Interviewer: The target is a PaaI family thioesterase from a Nitrospinota bacterium: MSRSWTREEVERVFQARWQGNFNDLLGFEVLEAAEGFARVAMPVEPRLHQPFGIVHGGALASLADTVGGVGSFVSHPVGTELVTVEMKINFVRPVKEGTLVGEAKALHLGRKTSVWEIRILDDAERLICFASATYMVIKEA

The starting nanobody, numbered sequentially along its chain, is: QVQLVESGGALVQPGGSLRLSCAASGFTISDGLVRWYRQAPGKEREWVAGMSAAGNIKSYEDSVKGRFTISRDDARNTVYLQMNSLKPEDTAVYYCNVYGANKYWGQGTQVTVSS

Here is the predicted structure of the unmutated complex.
């Protein structure tokens, strides 16, 4: 049974290190991180909108990449360095407000690569985006 | 042990007000998203209101905007839903939900709006 990281671990490893960077700009909140699974929230503020008033596809793609990255990171020894190799995303439903939740579930956890299924859900738990992503170890711990 | 307990549901006349409470134990309520849902007889559960973990973004379903207010008291580890100008169509079981390390639900509290 894989353990979920504690709030303290999440704060130290993700939230504190995100201060001042792109993840902070988008307002990502790590809700859960465990081997093979991650959940990250993106509260919607107006700066995330595209010109017609729905959430920008780029913000959604960034959330998808980030939640898969969190899942991949915690599924390897601390100190492992990872990069995104590929992501495919389908934008299924527009959304303009509330808090979006990205959930990543591992489909494959290899020593060098991992493959993830990612869903972004709105407050009503409707599917906003579906994605798959591949991450690769570039430096072992 | 992890628990969410809703309270404050009652029978109230149209135009009245109620405040629902959702007390958490076994986890810190500000660690996750807070949402209120409701389910009327014979209908699917619907989202009503939500608040980000930081507490700075609040959102409401269109039919309750301006009438309902979500809030949180971190010292009491409790979430509230203030419901004003209640209508018969607000009749439902109200559930709180905290979306954190695990998705937690309460048992629900019945709100009935009728003459």
């Amino acid at each position: 049974m894989s353990r979920s990281w504690t709030r303290e671990e999440v704060e130290r490893v993700f939230q504190a290190r995100w201060q001042g960077n792109f993840n902070d700009l988008l307002g990502f909140e790590v809700l859960e991180a465990a081997e093979g699974f991650a959940r990250v929230a993106m509260p919607v503020e107006p700066r995330l909108h595209q010109p017609f008033g729905i959430v920008h596809g780029g913000a959604l793609a960034s959330l998808a990449d980030t939640v898969g990255g969190v899942g991949s990171f915690v599924s390897h020894p601390v100190g492992t360095e990872l990069v995104t190799v590929e992501m495919k995303i389908n934008f299924v439903r527009p959304v303009k407000e509330g808090t979006l939740v990205g959930e990543a579930k591992a489909l494959h956890l290899g020593r060098k690569t991992s493959v993830w299924e990612i869903r972004i859900l709105d407050d009503a738990e409707r599917l906003i985006c579906f994605a798959s992503a591949t991450y690769m170890v570039i430096k072992e711990a | 042990q992890v628990q969410l307990v809703e309270s404050g549901g009652a029978l109230v006349q149209p135009g009245g007000s109620l405040r629902l409470s959702c007390a958490a134990s076994g986890f810190t309520i500000s660690d996750g998203l807070v949402r209120w849902y409701r389910q009327a007889p014979g209908k699917e559960r619907e989202w009503v209101a939500g608040m980000s973990a930081a507490g700075n973004i609040k959102s409401y379903e269109d039919s309750v905007k301006g009438r309902f207010t979500i809030s949180r008291d971190d010292a009491r580890n409790t979430v509230y839903l203030q419901m004003n100008s209640l209508k018969p169509e607000d009749t439902a079981v109200y559930y709180c939900n905290v979306y954190g390390a695990n998705k937690y639900w309460g048992q629900g509290t019945q709100v009935t709006v009728s003459s």

Designer: All structures and binding effects here are computed, and would need experiments to confirm them.

Interviewer: How does the nanobody with S52N and Y99W compare with the starting design?

Designer: It is predicted to bind better, and becomes the baseline. In CDR2, Asn52 keeps serine's contact with target Pro43, reaches Thr99 and hydrogen bonds to Glu29. In CDR3, Trp99 still lies against target Arg39 and Val101, trading tyrosine's hydrogen bond to Glu103 for contact with Glu125. Binder Arg35 moves its salt bridge from target Asp123 to Glu125. Neither substitution can be credited alone.

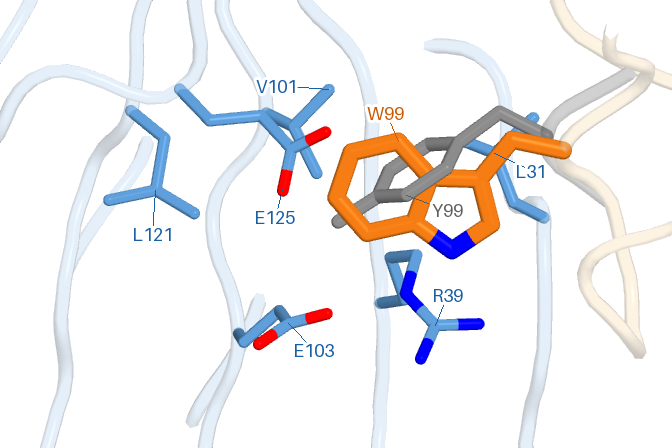
Y99W near target Arg39, Val101, Glu103 and Glu125, with the old side chain gray, the new one orange and target residues blue. Throughout, dashed lines are the polar contacts of just the one model drawn; a bond that most other predictions lack is treated as absent in the text.

Interviewer: Is I57V likely to strengthen binding?

Designer: Yes, likely, and it is carried forward. The shorter valine keeps target Pro43 and Gly98 but leaves Glu45, perhaps sparing that charged group a nonpolar neighbor. Elsewhere, binder Asp31 regains a salt bridge with target Arg7.

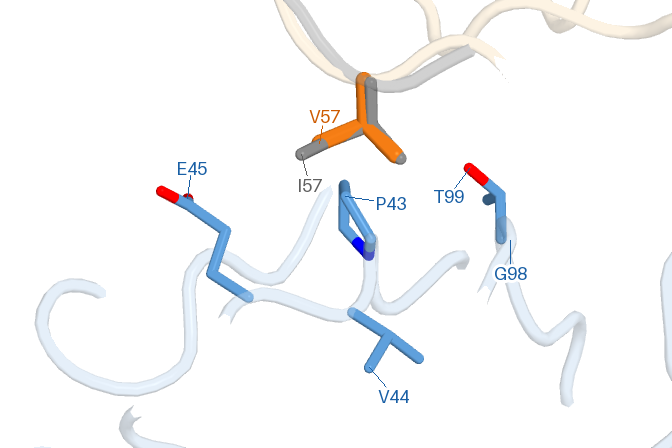
I57V with target Pro43, Glu45 and Gly98.

Interviewer: Is the variant with G32L and N52T worse than the baseline?

Designer: Yes, far worse in the prediction. Binder Gly32 only grazes target Leu31, while Asn52 bonds to target Glu29. Leucine may crowd the loop, or threonine may miss that bond, but the variant has no reliable placement to inspect.

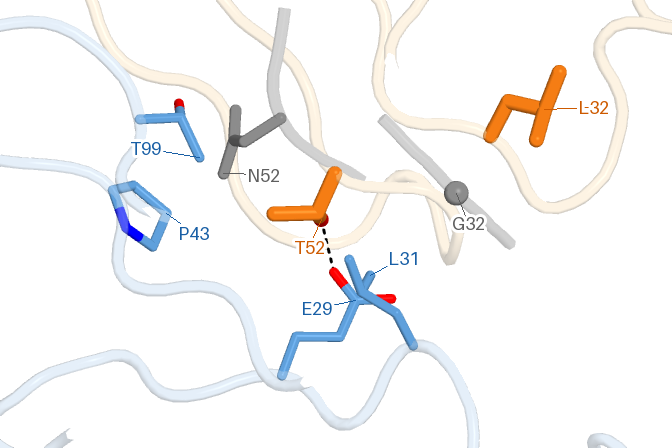
N52T and G32L with target Glu29, Leu31, Pro43 and Thr99.

Interviewer: Is N52R with A53N predicted to be the better binder?

Designer: No, it is predicted to be much worse. In the baseline, both Asn52 and the backbone of Ala53 bond to target Glu29. Arginine could complement that acid, yet may be too long for the space. With the binding mode unresolved, that is a guess.

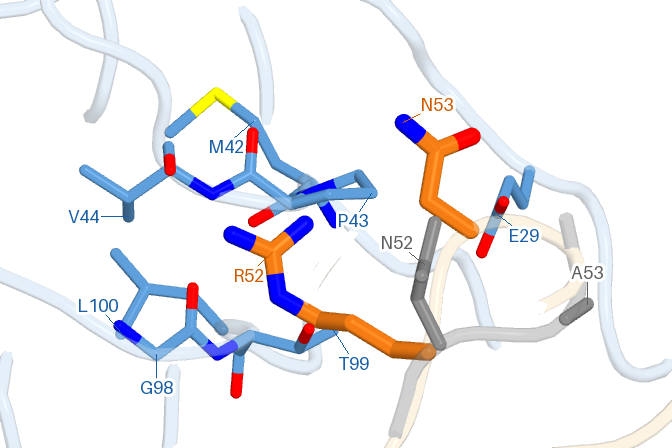
N52R and A53N laid onto the earlier pose, near target Glu29, Pro43 and Thr99.

Interviewer: What happens to binding with V57T and S59D?

Designer: It likely drops sharply. No dependable complex emerges, but threonine makes the contact with target Pro43 and Gly98 more polar, and aspartate replaces a serine that bonds to target Asp123. The two acids would plausibly repel.

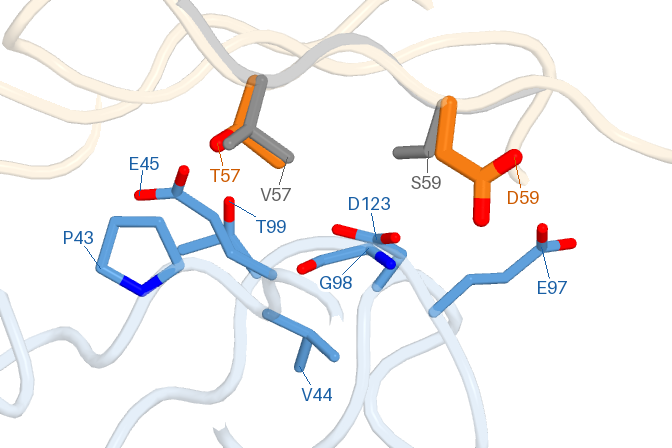
S59D and V57T laid onto the earlier pose, near target Pro43, Gly98 and Asp123.

Interviewer: Are I29V and W99L predicted to improve on the baseline?

Designer: No, the result is roughly equal, so the baseline stays. Binder position 29 has no steady target contact in either form. Leu99 keeps target Val101 and touches Arg39 instead of Glu125.

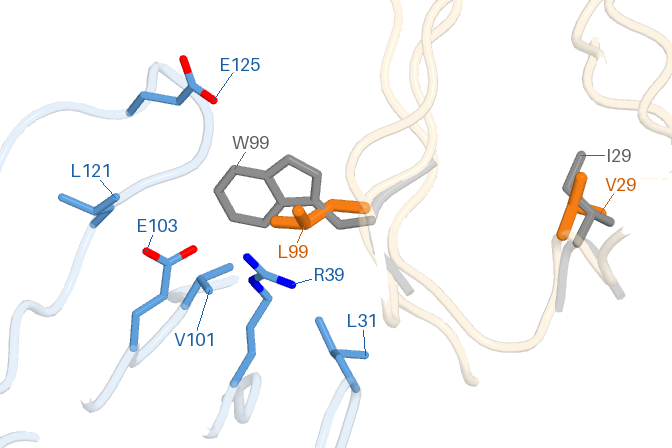
The W99L and I29V variant, with target Arg39, Val101 and Glu125.

Interviewer: How does W99L alone compare?

Designer: Its predicted affinity closely matches the baseline, which keeps Trp99. Leucine again meets target Arg39 and Val101, so a smaller hydrophobic group seems sufficient. Binder Arg35 and Tyr37 lose hydrogen bonds, while Ala101 gains contact with target Glu32.

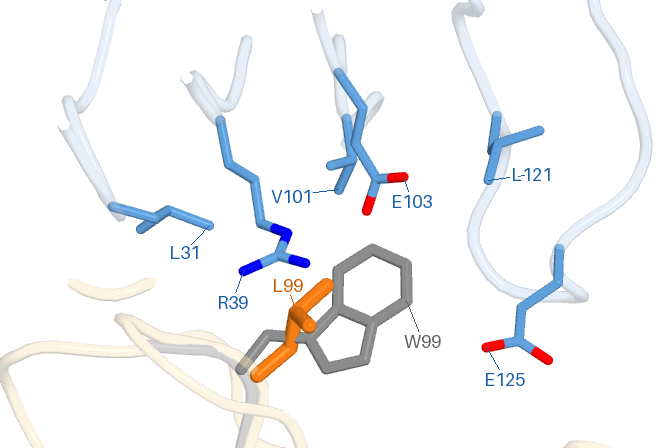
W99L with target Arg39, Val101 and Glu125.

Interviewer: Are S59D and G100N likely to strengthen binding?

Designer: No, they probably weaken it greatly. Binder Gly100 skims target Leu31, Glu32 and Arg39, where a side chain may not fit, and Asp59 would again face target Asp123. The variant cannot be placed with confidence, and either substitution could be responsible.

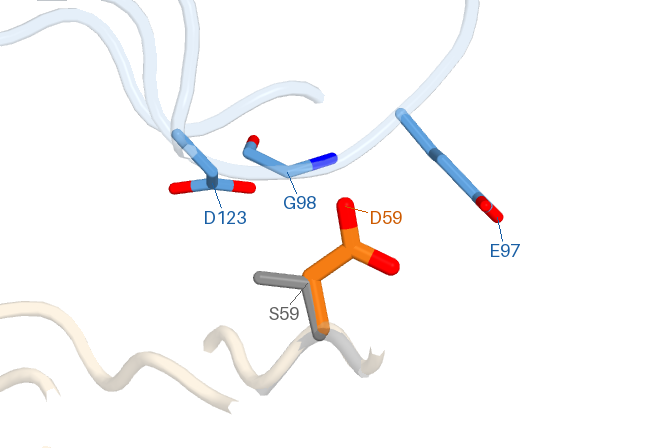
S59D laid onto the earlier pose, near target Glu97, Gly98 and Asp123.

Interviewer: Is S59T with K103H worse than the baseline?

Designer: Yes, its computed binding is far worse. The nanobody shifts, and Thr59 bonds to target Glu45 rather than Asp123. His103 rests against target Asp123 without lysine's salt bridge to Glu125, and binder Asp31 loses its salt bridge to target Arg7. Histidine is mostly neutral, so lost charge pairing may contribute.

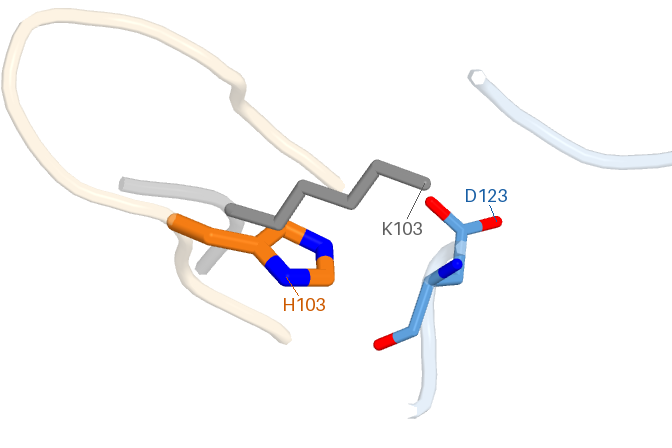
K103H near target Asp123, with the old binder laid onto the new pose.

Interviewer: Is G32R with L33V predicted to bind better?

Designer: No, much worse. In CDR1, Leu33 sits against target Leu31, Ala41 and Thr99. Valine may underfill that patch, and arginine adds bulk where glycine has none, but no trustworthy pose is available to decide.

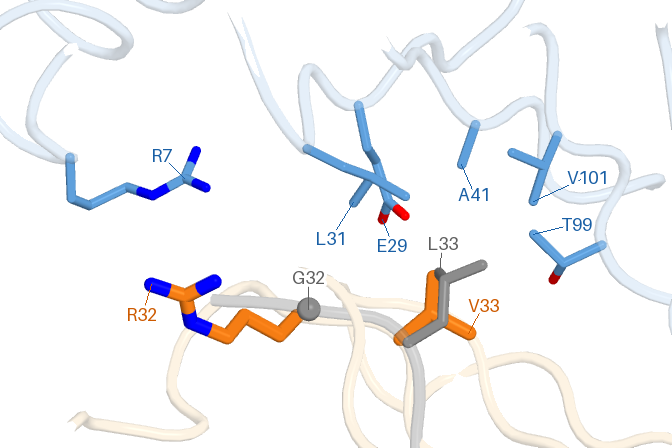
L33V and G32R laid onto the earlier pose, near target Arg7, Leu31, Ala41 and Thr99.

Interviewer: What happens with L33F and G100E?

Designer: Binding likely falls steeply. The nanobody takes a different pose, in which Phe33 keeps target Ala41 and Thr99 but exchanges Leu31 for Glu29 and Pro43. Glu100 makes only glancing contacts, as glycine does, now with target Arg7 and Leu31. The larger residues may not fit the original arrangement.

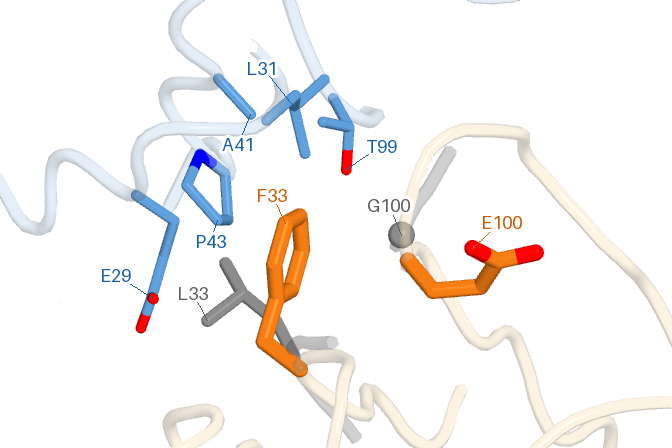
L33F and G100E near target Glu29, Leu31, Ala41 and Pro43, with the old binder laid onto the new pose.

Interviewer: Is L33F with N56A predicted to be an improvement?

Designer: No, a large setback. Binder Asn56 only brushes target Glu45, so suspicion falls on disturbing Leu33's patch, though this step yields no credible complex and cannot separate the two.

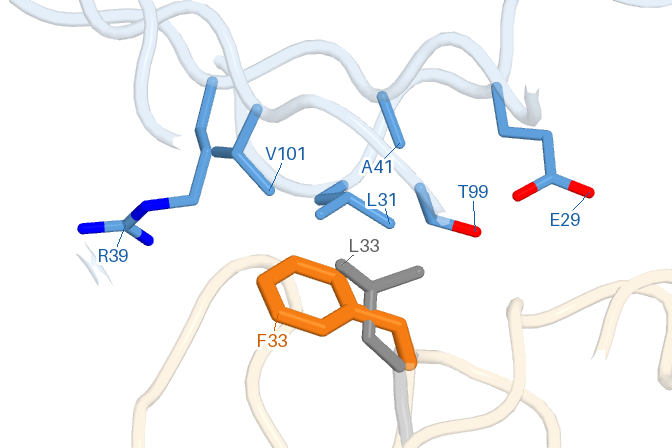
L33F laid onto the earlier pose, near target Leu31, Ala41 and Thr99.

Interviewer: How does A53V with A54K compare with the baseline?

Designer: It is predicted to outperform it, and both substitutions are kept. The two positions retain their backbone hydrogen bonds to target Glu29, and Val53 now also leans against it. Binder Ala101 gains contact with target Glu32. Lysine may suit this acidic area, but it forms no salt bridge, and the credit cannot be divided.

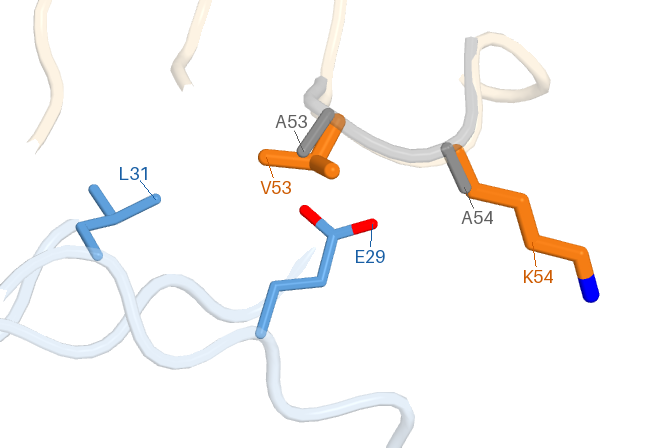
A53V and A54K with target Glu29 and Leu31.

Interviewer: Is W99L likely to strengthen binding on this baseline?

Designer: No, it is probably neutral, and Trp99 stays. Leucine keeps target Arg39 and Val101 and swaps Glu125 for Leu31. Binder Arg35 and Tyr37 turn from target Glu125 toward Asp123, possibly an even trade.

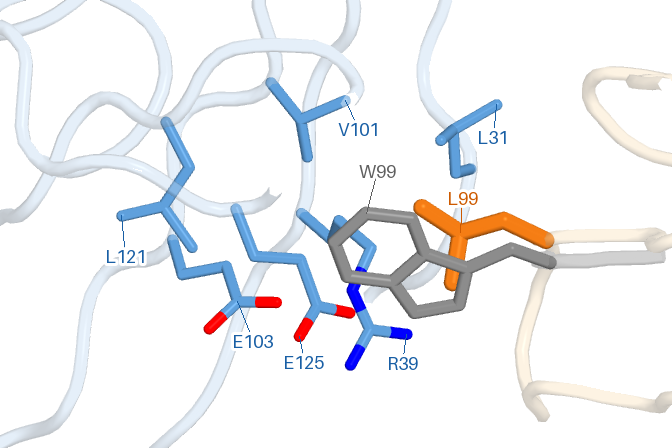
W99L with target Leu31, Arg39, Val101 and Glu125.

Interviewer: Is L33F alone worse than the baseline?

Designer: Yes, it is predicted to be far worse. Phenylalanine keeps leucine's partners and adds target Val101, but binder Tyr37, Trp47 and Val57 lose contacts with target Glu125, Ala124 and Gly98, respectively. The ring may prop the surfaces apart, which would also fit both earlier steps containing it.

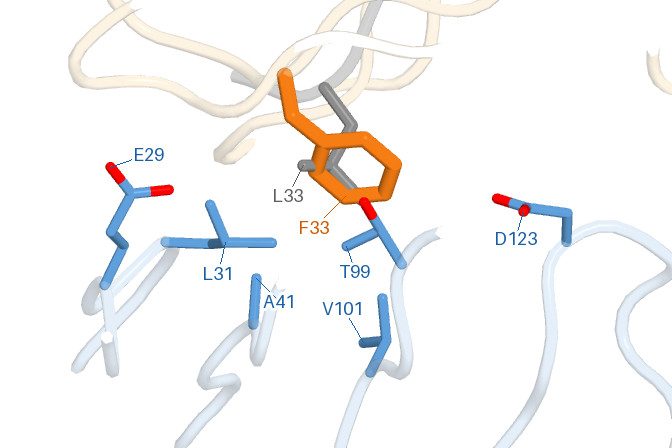
L33F with target Leu31, Ala41, Thr99 and Val101.

Interviewer: Is W99R with A101P predicted to be the better binder?

Designer: No, it is predicted to be worse. Arg99 loses target Val101 and Glu125 and puts a positive charge beside target Arg39. Proline, which has no backbone NH, loses alanine's hydrogen bond to the backbone of target Leu31. Binder Gly100 also loses its bond to target Arg39. Both substitutions may cost something.

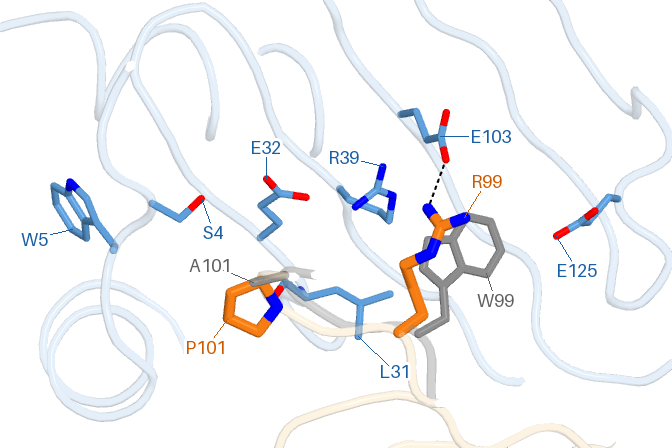
W99R and A101P with target Leu31, Glu32, Arg39 and Glu125.

Interviewer: Which design is best overall?

Designer: The one with S52N, A53V, A54K, I57V and Y99W, predicted to bind far better than the start: QVQLVESGGALVQPGGSLRLSCAASGFTISDGLVRWYRQAPGKEREWVAGMNVKGNVKSYEDSVKGRFTISRDDARNTVYLQMNSLKPEDTAVYYCNVWGANKYWGQGTQVTVSS

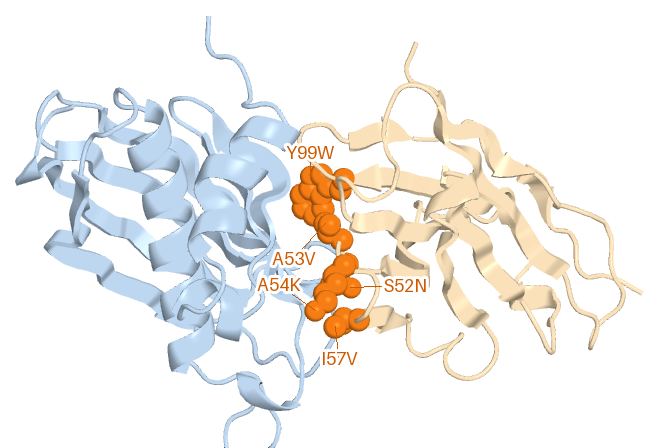
The final complex, with the target pale blue, the binder pale orange and the side chains that differ from the start as orange spheres.

Interviewer: What does this target want from a binder?

Designer: The predictions favor closely fitted hydrophobic groups among polar partners for the target's acids. Binder position 33 suits leucine against target Leu31, Ala41 and Thr99. Position 57 prefers valine to isoleucine beside target Pro43, and position 99 accepts tryptophan or leucine over target Arg39 and Val101.

Target Glu29 is held by binder Asn52 and the backbones of Val53 and Lys54. Target Asp123 and Glu125 are met by binder Arg35, Tyr37, Trp47, Ser59 and Lys103. Binder Asp31 and Lys65 pair with target Arg7 and Glu97, while Gly100 and Ala101 supply backbone hydrogen bonds.

The clearest thing to avoid is phenylalanine at binder position 33. On the weaker evidence of paired substitutions, the predictions also disfavor valine there, bulk at Gly32 or Gly100, threonine or arginine at 52, an acid at 59, arginine at 99, proline at 101 and loss of the charge at 103.